# Fitting an antibody to the surface of FrhD

How does an antibody cover a site where carboxylates sit beside oily side chains? Burying an acid costs energy unless a polar partner replaces the lost water, while a nonpolar surface calls for a close fit. We meet both demands on coenzyme F420 hydrogenase subunit delta (FrhD) from Methanocaldococcus jannaschii. All structures and binding effects here are predicted by computation, and none is measured.

Here is the target: MNETMKAEIESQDDELFDLTPSYLKKEIMVLACGNILFADDGFSVHVIEKLNKILTDKEKQKIALVDAGAGAPQQVLTLIDENSKTKKIIVVDVIDWGIKPGEIKIIEKDELPNPKYHRLDSHDWPLAPLLREVAEKYNIEVKVVGCQAKYISEPDVYIGLSEEVEKAVDKAVEIILRELRGD

And here is the starting antibody Fv: VH: QVQLVQSGAEVKKPGASVKVSCKASGYTFTYYYMHWVRQAPGQGLEWMGDIYPRSGGTNYDEKFQGRVTMTRDTSISTAYMELSRLRSDDTAVYYCARGYRRFWSGYMDVWGQGTTVTVSS VL: DIQMTQSPSFLSASVGDRVTITCRASQGISSYLAWYQQKPEKAPKRLIYAASSLQSGVPSRFSGSGSGTEFTLTISSLQPEDFATYYCQQWNDYPYTFGQGTKLEIK

Numbering runs sequentially along each chain, without an antibody numbering scheme. At the center of the interface is the loop CDR-H3, where heavy-chain Arg102 forms salt bridges with the target's Asp41 and Asp93. Each step mutates the running best and is compared with it.

## CDR-H3 and its heavy-chain neighbors

We begin with heavy-chain F103W and S105F, and predicted binding hardly changes. Phe103 lies against the target's Leu112, Leu127, Ala128, Leu131 and Val144. Tryptophan keeps Leu127 but otherwise turns to target Cys33, Val91 and Asp93, hydrogen bonding to the acid. Position 105 trades target Pro126 for Trp97 and Ile107. Gains may simply offset losses, and we keep the starting design.

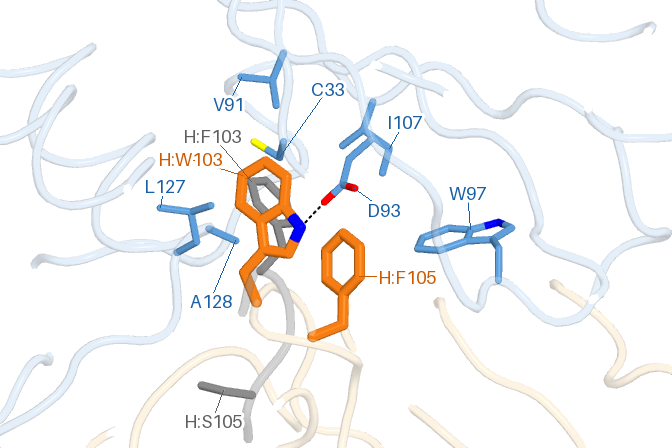
Heavy-chain F103W and S105F near target Asp93, Trp97 and Leu127, with old side chains gray, new ones orange and target residues blue. Only one of the repeated predictions is pictured each time, with dashes for its possible hydrogen bonds; the text follows the consensus of the predictions, so the two can differ.

Step two pairs heavy-chain N59K with F103L and is computed to be neutral, so neither stays. Asn59 only grazes target Asp124, whereas lysine rests against target Trp125. The smaller Leu103 holds the target's Leu127, Ala128 and Val144, but gives up Leu112, Leu131 and a backbone hydrogen bond to Ala128.

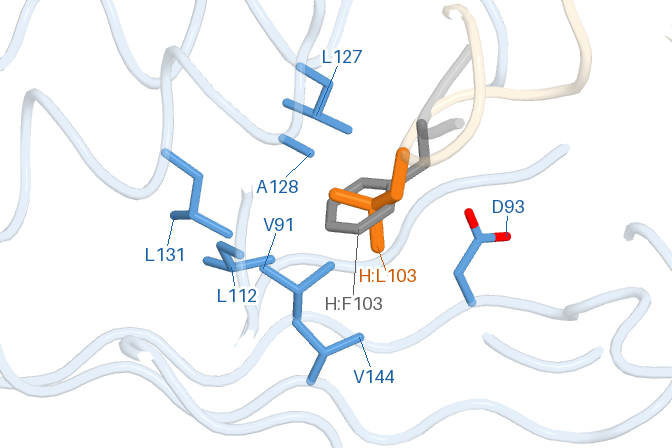
Heavy-chain F103L among target Leu112, Leu127, Ala128 and Val144.

In CDR-H1, heavy-chain Y31L and Y32H are predicted to impair binding. Tyr31 covers the target's Phe38 and Ala70 and hydrogen bonds to its Asn35, while Tyr32 bonds to target Glu154. The replacements scarcely reach the target, and the antibody shifts. Their shorter reach is a plausible cause, though we cannot separate the two. Both tyrosines stay.

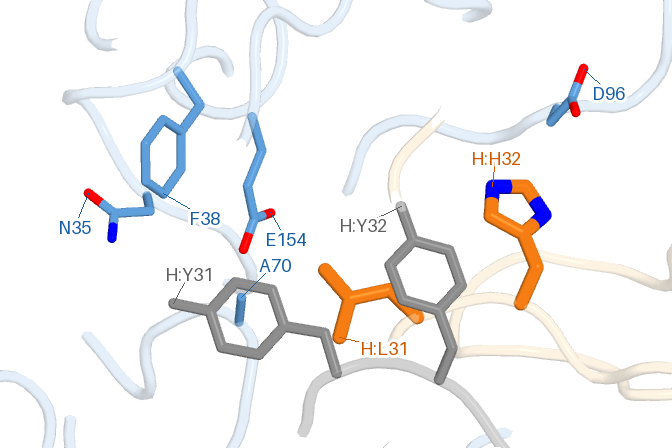
Heavy-chain Y31L and Y32H with target Asn35, Phe38, Ala70 and Glu154.

Step four combines heavy-chain F103L with light-chain G28D, and the modelled interface improves. Leu103 again meets target Leu127, Ala128 and Val144, while Asp28 finds no lasting partner. Elsewhere, heavy-chain Tyr52 takes over Arg54's hydrogen bond to the backbone of target Gly71. These contacts do not explain the gain. Both mutations enter the running best.

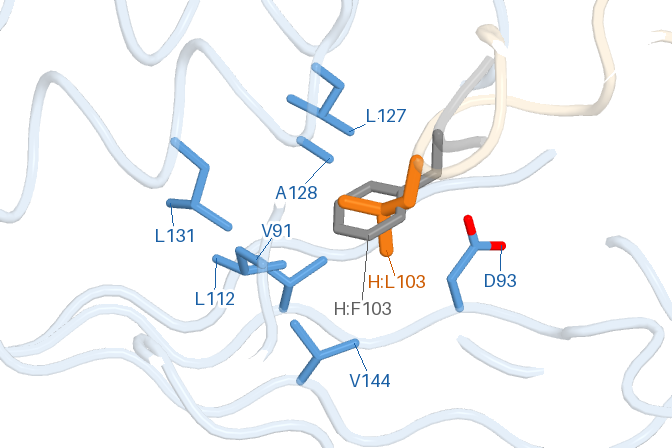
Heavy-chain F103L beside target Leu127, Ala128, Leu131 and Val144.

## Around the target's Asp41 and Trp125

Now we take heavy-chain Y33W and R101Y with the light-chain reversal D28G. Expected affinity is about the same. Trp33 lies along target Asp124, Trp125 and Pro126, without tyrosine's hydrogen bonds to that backbone. Position 101 exchanges a salt bridge with target Asp41 for nonpolar contact with target Val94 and Ile152. Light-chain position 28 remains unengaged, the antibody shifts, and we carry nothing forward.

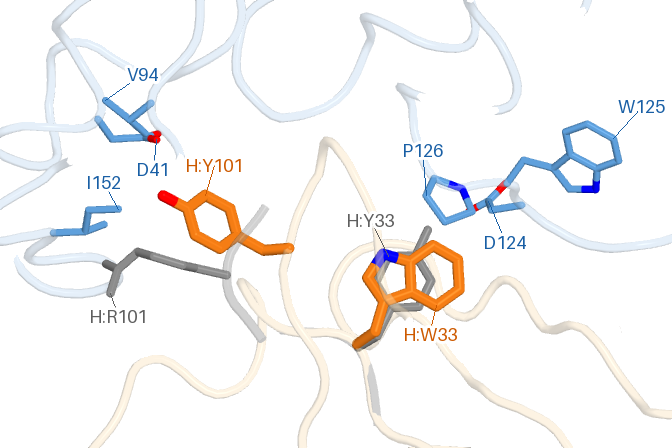
Heavy-chain Y33W and R101Y near target Asp41, Trp125 and Ile152, with the old binder laid onto the new pose.

Step six repeats heavy-chain Y33W and R101Y, this time with light-chain D93S, and is computed to be favorable. Trp33 covers the same stretch, but Tyr101 now hydrogen bonds to target Asp41, and heavy-chain Arg102 and Leu103 bond backbone to backbone with target Leu127 and Ala128. Light-chain position 93 moves its hydrogen bonding from the backbone of target Lys116 and Tyr117 to that of Asn114. Satisfying the acid and pairing the backbones may both help, though no single mutation can claim the credit. We keep all three.

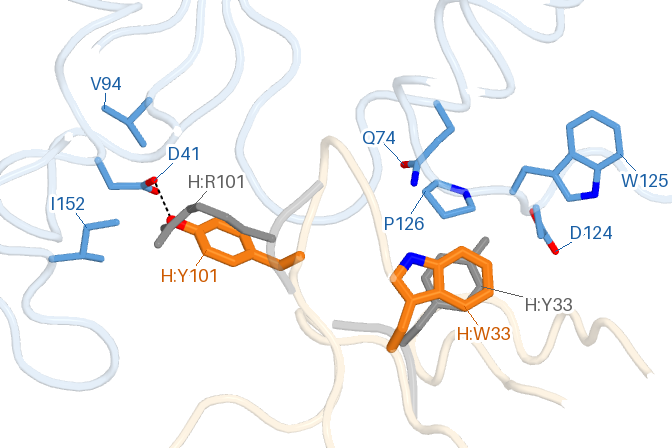
Heavy-chain Y33W and R101Y with target Asp41, Asp124, Trp125 and Pro126.

## Along the target from Asn114 to Asp124

Heavy-chain T58L with light-chain P95E is expected to reduce affinity. Neither original residue holds the target steadily. Leu58 just brushes target Ser122, and Glu95 gains a salt bridge with target Arg119. Why is that not enough? Perhaps proline's rigid ring shapes CDR-L3, or perhaps leucine fits poorly; the contacts cannot tell us. We drop the pair.

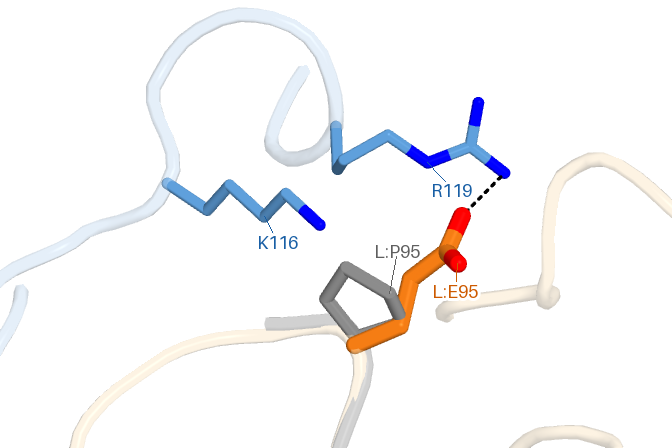
Light-chain P95E beside target Lys116 and Arg119.

With heavy-chain M108F and light-chain S93T, the modelled interface holds level. Position 108 has no stable target contact before or after. Threonine, which shares serine's hydroxyl, preserves the bond to target Asn114 and adds contact with target Lys116. The running best stands.

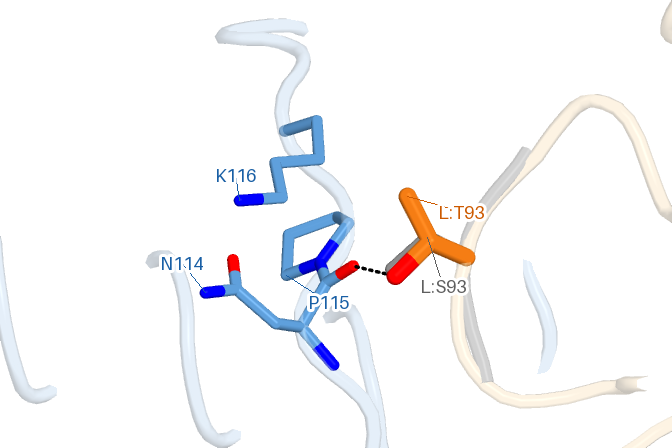
Light-chain S93T with target Asn114, Pro115 and Lys116.

Step nine, heavy-chain Y52N and V110Y, is predicted to improve binding slightly. Tyr52 bonds to the backbone of target Gly71, whereas Asn52 bonds to target Asp124, a natural partner for an amide donor. Position 110 stays clear of the target, and heavy-chain Tyr31 gains a bond to target Asp41. The small gain belongs to the pair, and both go forward.

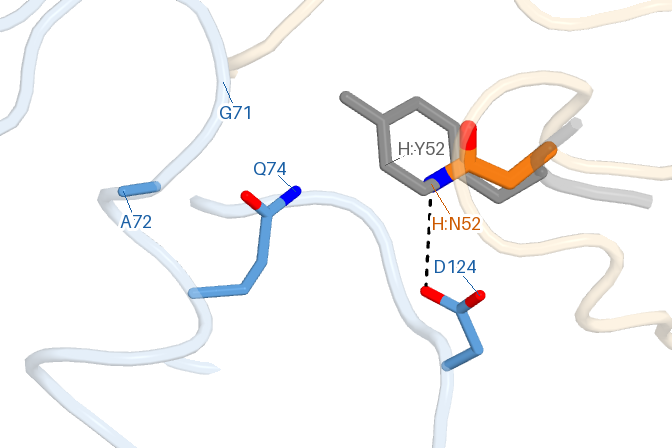
Heavy-chain Y52N near target Gly71, Gln74 and Asp124.

## The edges: CDR-H1, CDR-L1 and CDR-H2

Heavy-chain T28I and light-chain S93T leave predicted binding much as it is. Isoleucine loses threonine's side-chain hydrogen bond to target Glu154, keeps the backbone one, and reaches target Phe38 and Pro155. Thr93 adds contact with target Pro115. Extra packing seems to balance the lost bond, and we adopt neither mutation.

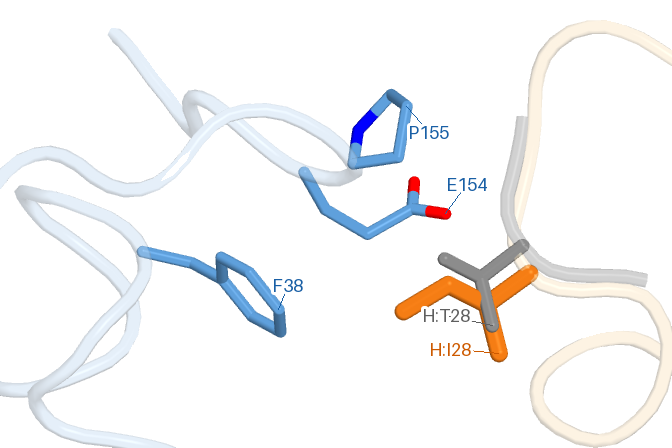
Heavy-chain T28I with target Phe38, Glu154 and Pro155.

Next, heavy-chain M108F joins light-chain D28G, with no appreciable computed effect. Phe108 again finds no target partner, and glycine removes only a glancing contact with target Tyr117. Neither position seems to contribute much directly, and the running best is unchanged.

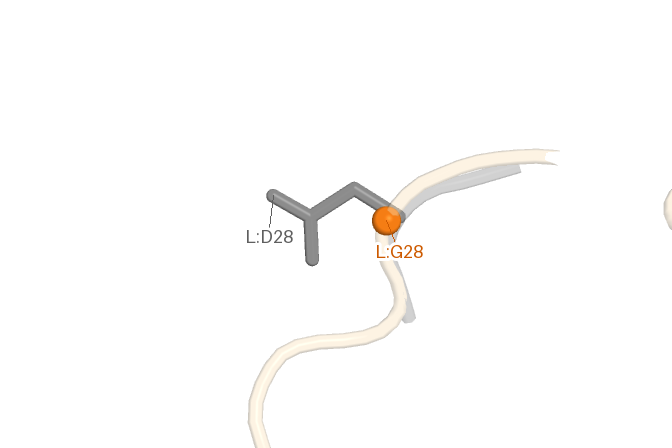
Light-chain D28G, with no target residue near enough to draw.

Combining heavy-chain T28I and M108F with light-chain S93T also leaves expected affinity level. Ile28 repeats its trade at target Glu154, Thr93 keeps target Asn114 while swapping Tyr117 for Lys116, and Phe108 remains uninvolved. We set these aside.

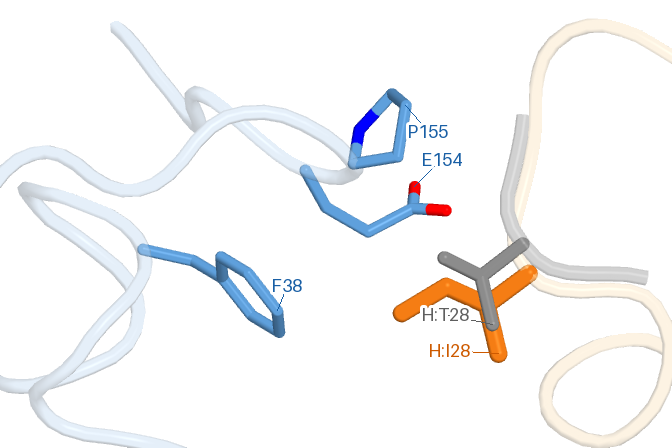
Heavy-chain T28I beside target Phe38, Glu154 and Pro155.

For heavy-chain T28I with light-chain D28G, the prediction is again a tie. Ile28 packs as before, and Gly28 falls short of target Tyr117. Heavy-chain Tyr32 regains its bond to target Glu154, while heavy-chain Asn52 and Ser55 lose theirs to target Asp124, possibly an even exchange. Neither mutation is kept.

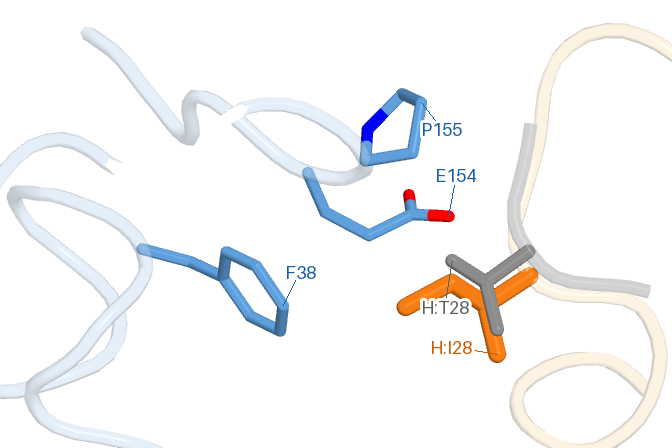
Target Phe38, Glu154 and Pro155 around heavy-chain T28I.

Step fourteen makes the reversals heavy-chain N52Y and Y110V and light-chain D28G, and is computed to be roughly neutral. Tyr52 loses the bond to target Asp124 and only skims target Gln74, while Val110 and Gly28 make no lasting contact. This suggests that the bond from Asn52 is worth little. The running best stays.

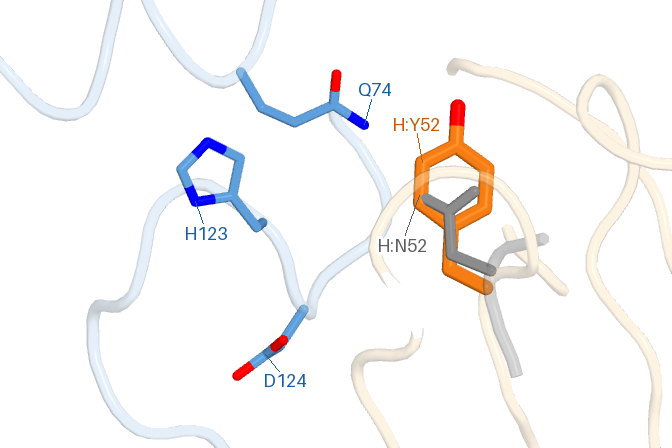
Heavy-chain N52Y near target Gln74, His123 and Asp124.

## What the target asks of a binder

The best design overall comes from step nine and is predicted to bind far better than the start. It carries heavy-chain Y33W, Y52N, R101Y, F103L and V110Y, with light-chain G28D and D93S.

Here is its sequence: VH: QVQLVQSGAEVKKPGASVKVSCKASGYTFTYYWMHWVRQAPGQGLEWMGDINPRSGGTNYDEKFQGRVTMTRDTSISTAYMELSRLRSDDTAVYYCARGYYRLWSGYMDYWGQGTTVTVSS VL: DIQMTQSPSFLSASVGDRVTITCRASQDISSYLAWYQQKPEKAPKRLIYAASSLQSGVPSRFSGSGSGTEFTLTISSLQPEDFATYYCQQWNSYPYTFGQGTKLEIK

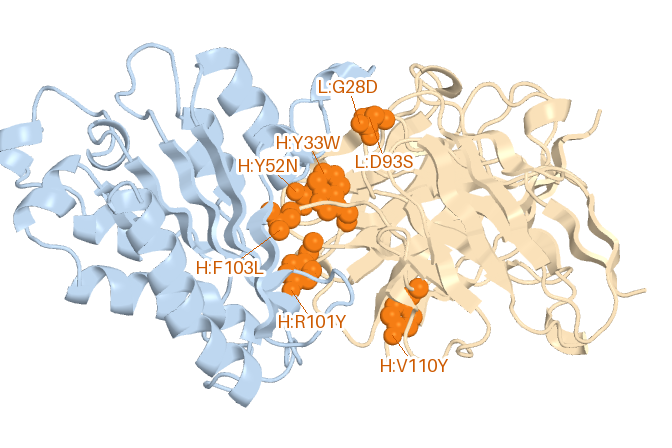
The final complex, with the target pale blue, the binder pale orange and side chains that differ from the start as orange spheres.

The predictions favor a CDR-H3 that answers both chemistries. Heavy-chain Arg102 pairs with target Asp41 and Asp93, and heavy-chain Trp104 covers target Trp97 and Ile107, although neither is tested by mutation. Around them, the favored heavy chain has a hydrogen-bonding tyrosine at 101, a nonpolar leucine at 103 and a broad aromatic ring at 33. The favored light chain has a small hydroxyl side chain at 93. Each of these preferences emerges in combination with other mutations.

The edges are more forgiving: heavy-chain positions 28, 52, 108 and 110 and light-chain position 28 accept the alternatives tried with little predicted change. The predictions argue against replacing heavy-chain Tyr31 and Tyr32 together with shorter residues, and against pairing heavy-chain T58L with light-chain P95E, even though that pair adds a salt bridge.